The binder covers a mostly helical face of a Sel1 repeat family protein from Betaproteobacteria. Aromatic and aliphatic side chains form much of this surface, with charged residues, mainly basic, around them. The binder is a 67-residue minibinder that lays two helices against it.

Target sequence: MKPRTVFLALAVFASSVVQAAPDDTSCTPEAVAALDARASQGDFRAQFWRGTQLKMGECGAKDIERANSLFRQSAAQAFPPAVHVLGVILRRDGKDGEAIKYFEQSAQLGYQAGFADLGFTYGL

Starting binder sequence: SWESLSKKEQFRIMIDEHYRILMKILQEMEEEAAESGSPEAAADAAEFRAVVDIDMKDLMDMLDRVD

Predicted structure:
């Protein structure tokens, strides 16, 4: 019952599964290296935060191509913030139809920004 | 009036309204995290803030391209 077990864990998880990771926002060289290693190993939260650093130029130089690759890897694991960010990136690139699909997916995952960006994008 | 505004001005107003919506959501998430003391709620708010920053940066870049 893997899909129902995952869904039940997510439902129960409103209280238990997602861990705050203060190190994921730290800019020390050690924290950035650790975040990068976790992202390379497939950790979807690390992929999201490392992607954020690289896109925004936080804790170092921007690297948009690598940021986008990390966001795609995180979104492939259905991490809702990363799914939503793919929609944002696609809309910036003028790919509104594709962006809408990701905003719909983030809304279906319960992500709080999903409907707001759907409405905004349809208003373009 | 709305119709007398340039496309750039109209787009800027849409972005400002969108930002207000997202920031209201973020404020509610931050209040819930503070009230509950939950590390999970705090992580959710931090992740949402990062998403808002990315969204607004990209929308402002798009605005700069509007003639």
């Amino acid at each position: 019952m893997k899909p129902r077990t995952v869904f039940l864990a997510l439902a129960v998880f409103a209280s238990s599964v997602v861990q705050a990771a203060p190190d994921d926002t730290s800019c020390t060289p050690e924290a950035v290296a650790a975040l990068d290693a976790r992202a390379s190993q497939g950790d979807f939260r690390a992929q999201f935060w490392r992607g954020t650093q690289l896109k925004m130029g936080e804790c170092g130089a921007k690297d948009i191509e690598r940021a986008n690759s990390l966001f795609r890897q995180s979104a492939a694991q259905a991490f809702p913030p990363a799914v939503h960010v793919l929609g944002v990136i696609l809309r910036r690139d003028g790919k509104d139809g594709e962006a809408i699909k990701y905003f719909e997916q983030s809304a279906q995952l319960g992500y709080q920004a999903g409907f707001a960006d759907l409405g905004f994008t349809y208003g373009l | 009036s709305w119709e007398s505004l340039s496309k750039k001005e109209q787009f800027r107003i849409m972005i400002d309204e969108h930002y207000r919506i997202l920031m209201k959501i973020l404020q509610e998430m931050e209040e819930e995290a503070a009230e509950s003391g939950s590390p999970e709620a705090a992580a959710d708010a931090a992740e949402f803030r990062a998403v808002v920053d990315i969204d607004m940066k990209d929308l402002m870049d798009m605005l700069d391209r509007v003639d």

All structures and binding effects described here are computed, not measured. Each mutant is built on the best design so far, the incumbent, and compared with it. Edits always refer to the binder.

## Mutant 1: F11E+P39T

F11, in the first helix, rests against target F120 and L124, while P39, in the second, has no lasting contact with the target. Compared with the incumbent, F11E+P39T is predicted to produce much looser binding. The mutant cannot be placed reliably. A carboxylate probably suits this hydrophobic patch poorly, although P39T may also contribute. Neither edit is kept.

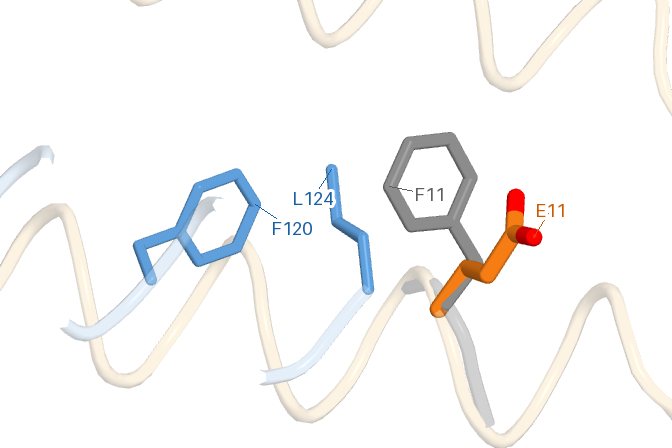
F11E beside target F120 and L124, with the old side chain in gray, the new one in orange and target residues in blue. Here and below, any dashes link polar atoms that lie close in one sampled model; only those that persist from model to model count as bonds in the text.

## Mutant 2: K57D

K57, in the second helix, touches target M56 and lies near the like charges of target K62 and R92. The K57D variant shows essentially unchanged predicted binding. Aspartate keeps the M56 contact and removes the like-charge pairings but forms no salt bridge, which suggests that charge matters little here. The incumbent stands.

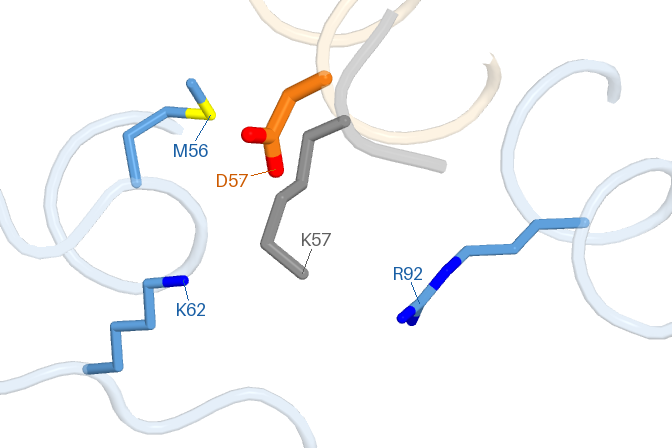
K57D with target M56, K62 and R92.

## Mutant 3: D53N+M62Q

In the second helix, D53 only grazes target M56, and M62 lies against target R91 and R92. With D53N+M62Q, binding is expected to decrease sharply relative to the incumbent. N53 still grazes M56, while Q62 trades methionine's packing for a hydrogen bond to the R91 backbone. The binder shifts, and its D61 no longer packs against R92. Lost nonpolar contact with the arginine stems may be responsible, but the edits are not separated, and both are dropped.

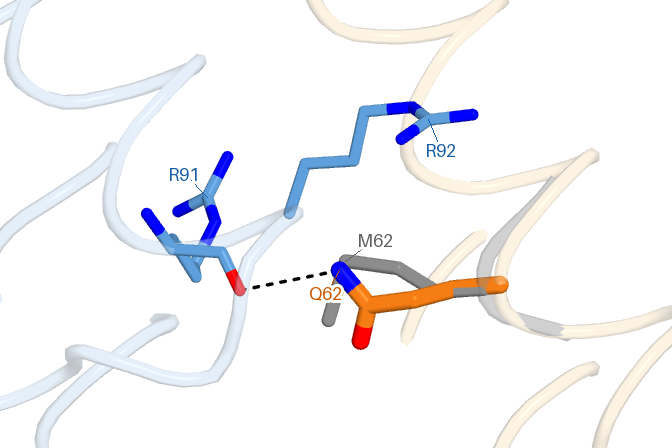
M62Q with target R91 and R92.

## Mutant 4: I54V

I54, midway along the second helix, nestles among target T52, K55, M56 and V85. Against the incumbent, I54V is predicted to loosen binding greatly, and no dependable bound structure emerges. Valine is one carbon smaller, so the result suggests that this pocket needs to be closely filled. I54 stays.

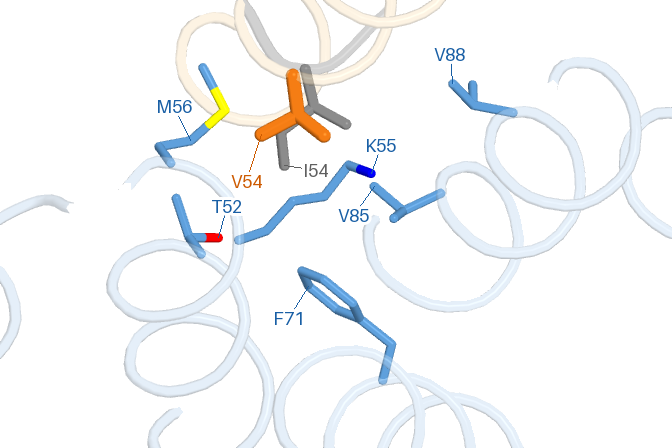
I54V, overlaid on the incumbent's pose, among target T52, K55, M56, F71, V85 and V88.

## Mutant 5: L59V

L59, in the second helix, contacts the ring of target F120. The L59V variant shows poorer predicted binding. Valine still reaches F120, so the contacts do not readily explain the loss. Its shorter, β-branched side chain may cover the ring less well or favor the helix less. The edit is discarded.

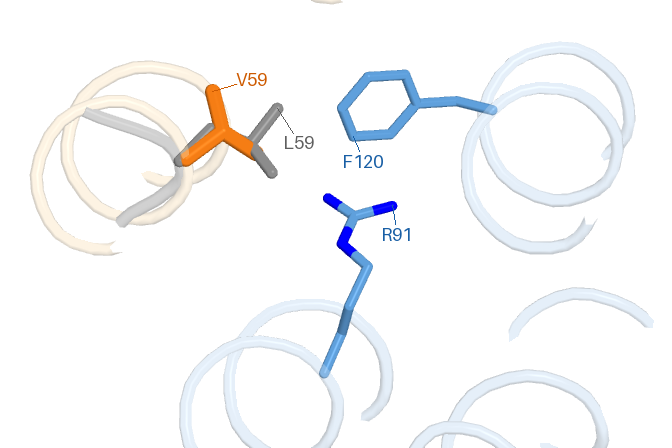
L59V with target R91 and F120.

## Mutant 6: F48I+D55I

Binder F48, in the second helix, lies against target Y111, Q112 and A113. D55 touches target V88 and forms a salt bridge with R91, close to the like-charged D117. With F48I+D55I, binding is expected to fall far below the incumbent's, and the binder's position becomes uncertain. Losing either the aromatic ring or the charge that pairs with R91 could account for this. Neither edit is retained.

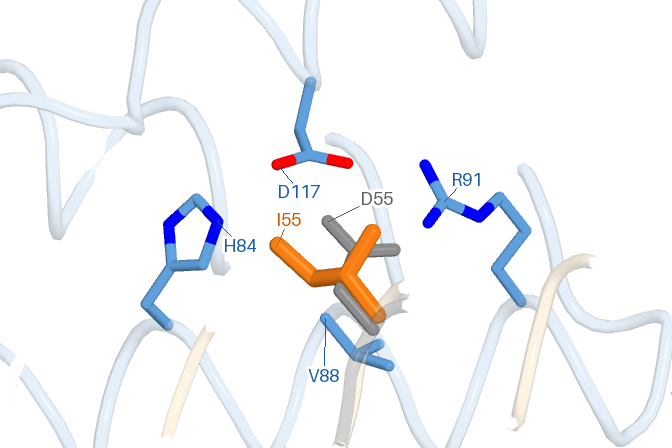
D55I, overlaid on the incumbent's pose, with target H84, V88, R91 and D117.

## Mutant 7: D53P

D53 makes only a glancing contact with target M56. Compared with the incumbent, D53P is predicted to produce far looser binding, with no reliable placement. Proline lacks the amide hydrogen needed within a helix, so it probably distorts the segment carrying binder V51 and I54. The incumbent is unchanged.

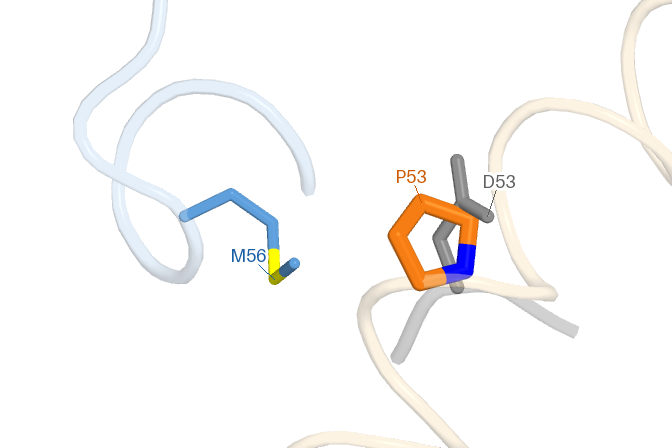
D53P, overlaid on the incumbent's pose, beside target M56.

## Mutant 8: F48G+I54L

Binder F48 covers target Y111, Q112 and A113, and I54 sits among target T52, K55, M56 and V85. The F48G+I54L variant shows much poorer predicted binding and yields no trustworthy complex. Glycine removes the ring and tends to destabilize helices, while leucine keeps isoleucine's volume but changes its shape. Either could be the cause, and both are set aside.

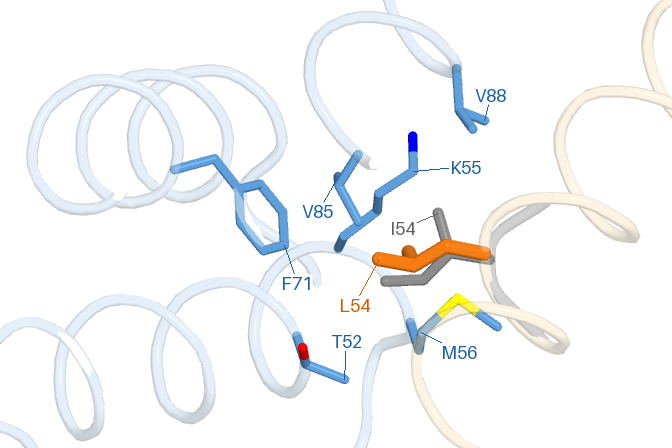
I54L, overlaid on the incumbent's pose, among target T52, K55, M56, F71, V85 and V88.

## Mutant 9: A46E+L59A

In the second helix, A46 touches target W49 and L59 touches target F120. Once A46E+L59A is introduced, binding is expected to decrease steeply, and the bound arrangement is unresolved. Alanine may be too short for F120, consistent with the L59V result, but the new charge beside W49 could also interfere. Neither edit goes forward.

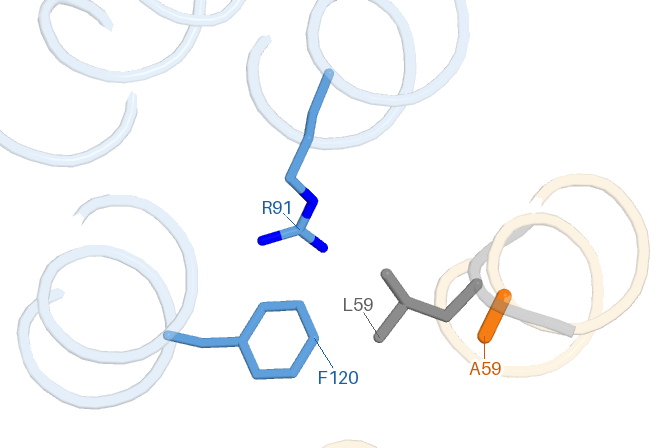
L59A, overlaid on the incumbent's pose, with target R91 and F120.

## Mutant 10: D61N

D61, late in the second helix, lies against target R92 and forms a salt bridge with it. Relative to the incumbent, D61N is predicted to loosen binding greatly. The mutant has no reliable placement. Because asparagine is similar in size but neutral, the charge pairing with R92 is probably what matters. D61 stays.

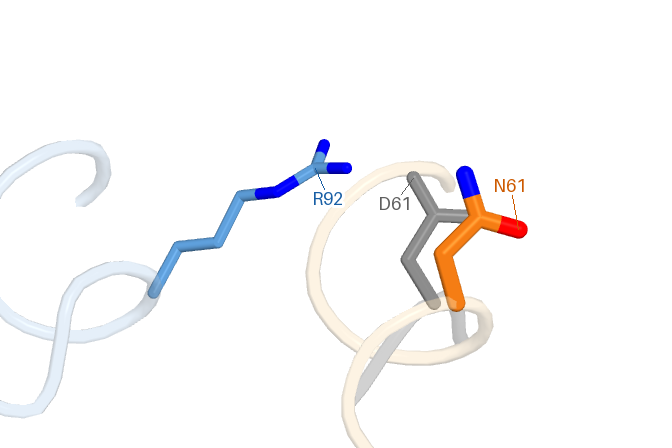
D61N, overlaid on the incumbent's pose, beside target R92.

## Mutant 11: P39Y+I54W

P39 makes no consistent target contact, whereas I54 occupies the pocket lined by target T52, K55, M56 and V85. The P39Y+I54W variant shows far poorer predicted binding, without a dependable bound structure. Tryptophan is probably too bulky for the pocket, although replacing the proline may also disturb the binder. Both edits are discarded.

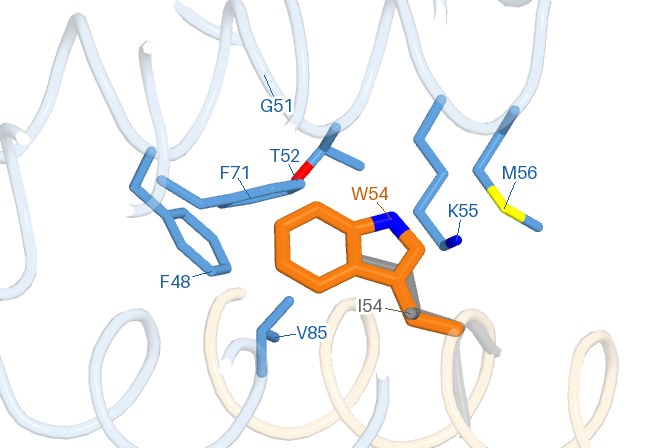
I54W, overlaid on the incumbent's pose, among target F48, T52, K55, M56, F71 and V85.

## Mutant 12: E47Q+L59I

E47, in the second helix, forms a salt bridge with target R45 and lies against target F48, W49 and F79. L59 contacts target F120. With E47Q+L59I, binding is expected to decrease greatly, and the binder cannot be positioned with confidence. Glutamine gives up the charge facing R45, and isoleucine, like valine earlier, puts a β-branch at position 59. Their shares of the loss are unknown, and neither is kept.

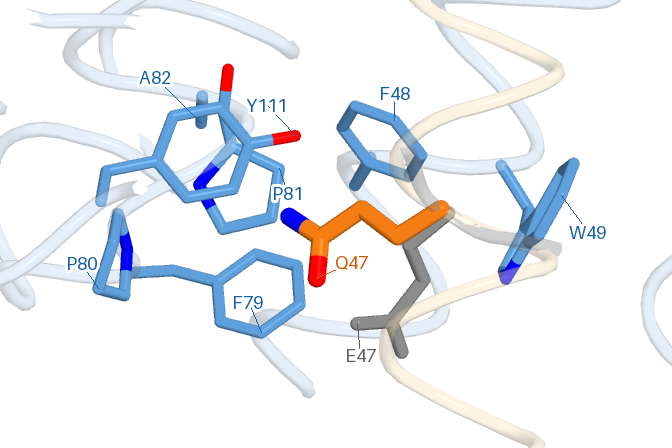
E47Q, overlaid on the incumbent's pose, with target F48, W49, F79, P81 and Y111.

## Mutant 13: D53K

D53 just brushes target M56. Compared with the incumbent, D53K is predicted to produce much tighter binding. Lysine packs against M56 and forms a salt bridge with target E58, in a loop. Its long stem and positive tip probably explain the gain together, turning a marginal position into a useful contact. This mutant becomes the incumbent.

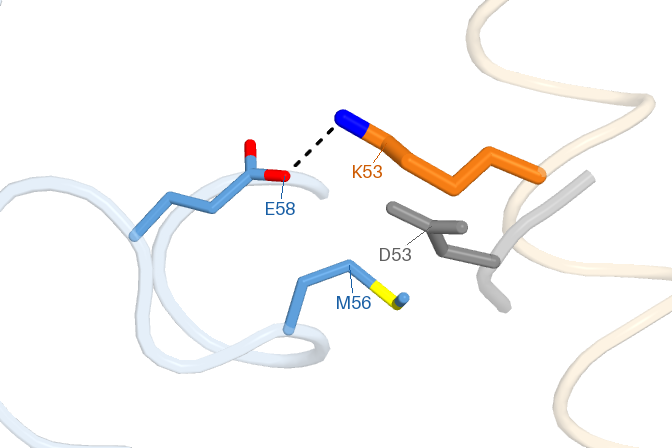
D53K with target M56 and E58.

## Mutant 14: L22N

L22, in the first helix, contacts target A113. The L22N variant shows much poorer predicted binding. Asparagine leaves A113 and only skims A116. Binder E47 gains a contact with target P81, but binder M29 and F48 lose target Q112, and binder V51 loses target Y111. These scattered changes suggest that leucine helps hold both helices in place. The edit is dropped.

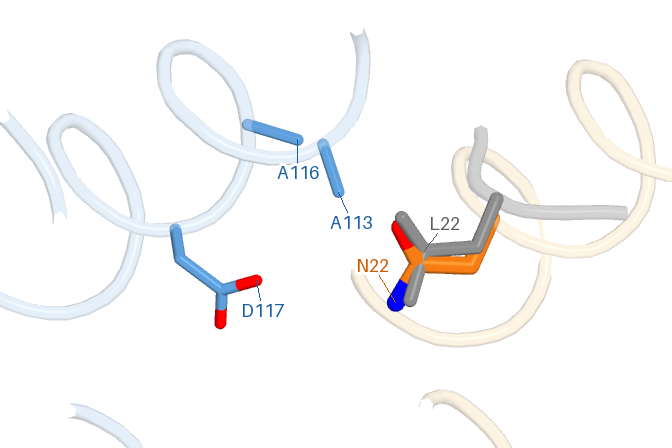
L22N with target A113, A116 and D117.

## Mutant 15: E47Y+F48I

E47 pairs with target R45 beside target F48, W49 and F79, while binder F48 spans target Y111, Q112 and A113. With E47Y+F48I, binding is expected to drop far below the incumbent's. Y47 keeps the aromatic neighbors and adds target P81, but a hydrogen bond and packing replace the R45 salt bridge. I48 retains only Y111. Binder M29 also loses target Q112, and binder V51 loses target V85. The missing charge, the missing phenylalanine ring or both may be responsible. The incumbent stands.

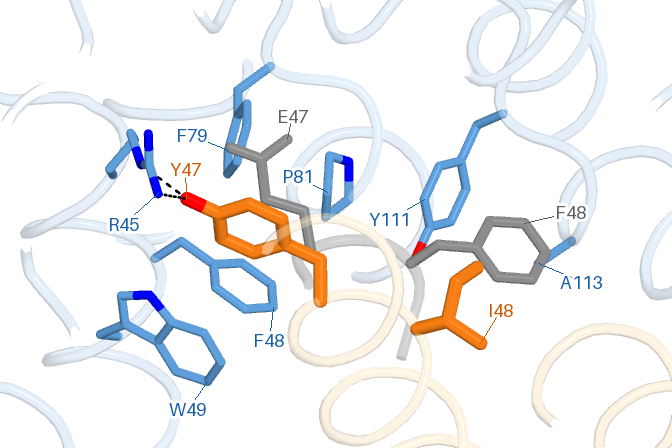
E47Y+F48I with target R45, F48, W49, F79, P81, Y111 and A113.

## Mutant 16: E47D+D55E

E47 bridges to target R45 and touches target F48, W49 and F79. D55 touches target V88 and bridges to R91, near D117. Against the incumbent, E47D+D55E is predicted to produce tighter binding.

D47 keeps the R45 salt bridge and exchanges its aromatic packing for a hydrogen bond to W49 and contact with target P81. E55 has the same partners as D55. Binder D44 gains a salt bridge with R45, and binder I54 reaches target F71, while binder L22, M29 and A46 lose target A113, Q112 and W49, respectively. Changing the lengths of both acids while keeping their charges may seat the second helix better, though neither edit can be credited alone. Both join D53K in the new incumbent.

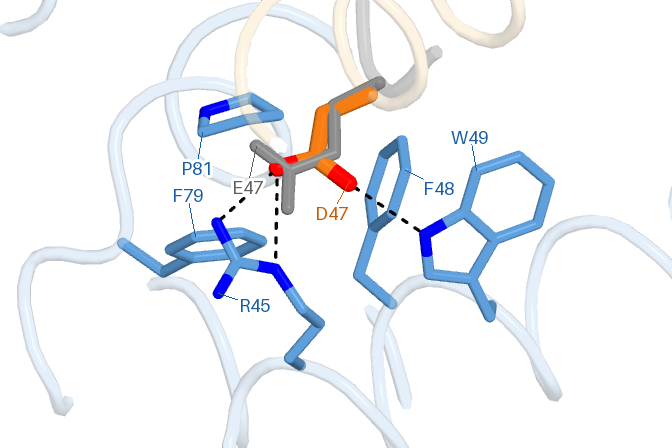
E47D with target R45, F48, W49, F79 and P81.

## Mutant 17: H18M

H18, in the first helix, lies against target A116, D117 and F120 and hydrogen-bonds to D117. The H18M variant shows about the same predicted binding. Methionine keeps the packing but loses the hydrogen bond, while binder E55 gains one to target H84. Either the original bond contributes little or the new one compensates. H18 is retained.

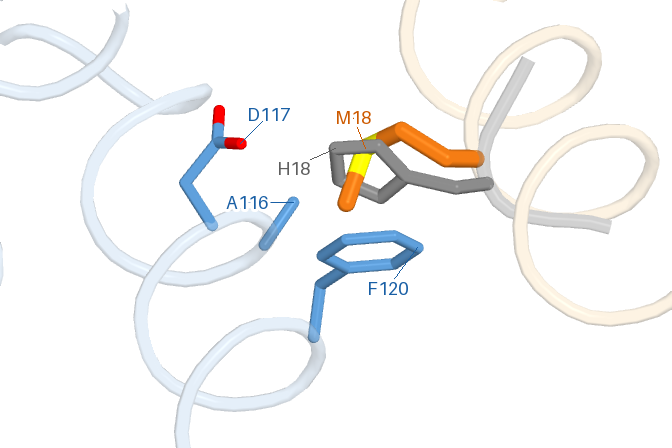
H18M with target A116, D117 and F120.

## What the predictions favor

The best design is mutant 16, which carries E47D+D53K+D55E. It is predicted to bind far better than the starting design, and its interface is modelled with confidence.

Final binder sequence: SWESLSKKEQFRIMIDEHYRILMKILQEMEEEAAESGSPEAAADAADFRAVVKIEMKDLMDMLDRVD

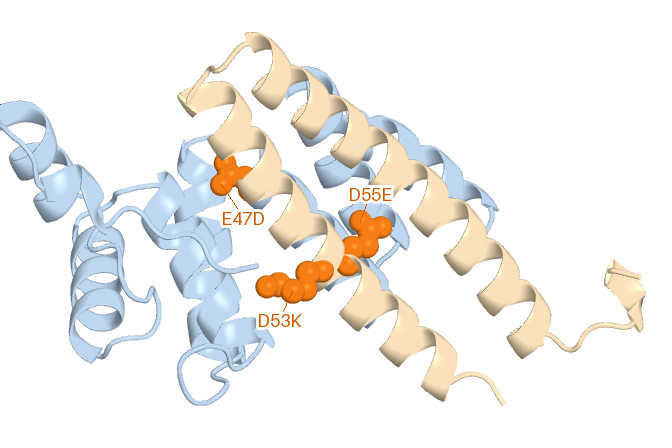
The final complex, with the target in pale blue, the binder in pale orange and side chains that differ from the start as orange spheres.

The predictions favor a second helix with closely fitted hydrophobic side chains. Isoleucine at binder position 54 fills the pocket formed by target T52, K55, M56, F71 and V85, and leucine at 59 meets target F120. Phenylalanine at 48, against target Y111 and A113, also appears preferred, although it is only replaced alongside other edits. In the first helix, the predictions favor leucine over asparagine at 22 and, less certainly, phenylalanine at 11 beside target L124.

Around this core, they favor complementary charges: acids at binder positions 47, 55 and 61 for target R45, R91 and R92, and lysine at 53 for target M56 and E58. The best combination has aspartate at 47 and glutamate at 55. Position 57 tolerates lysine or aspartate, and position 18 histidine or methionine.

The changes to avoid are resizing or reshaping I54, shortening or β-branching L59, neutralizing the acids that face arginines, and placing proline within the second helix. Of these, the evidence is most direct for I54V, L59V, D61N and D53P, each of which lowers predicted binding on its own.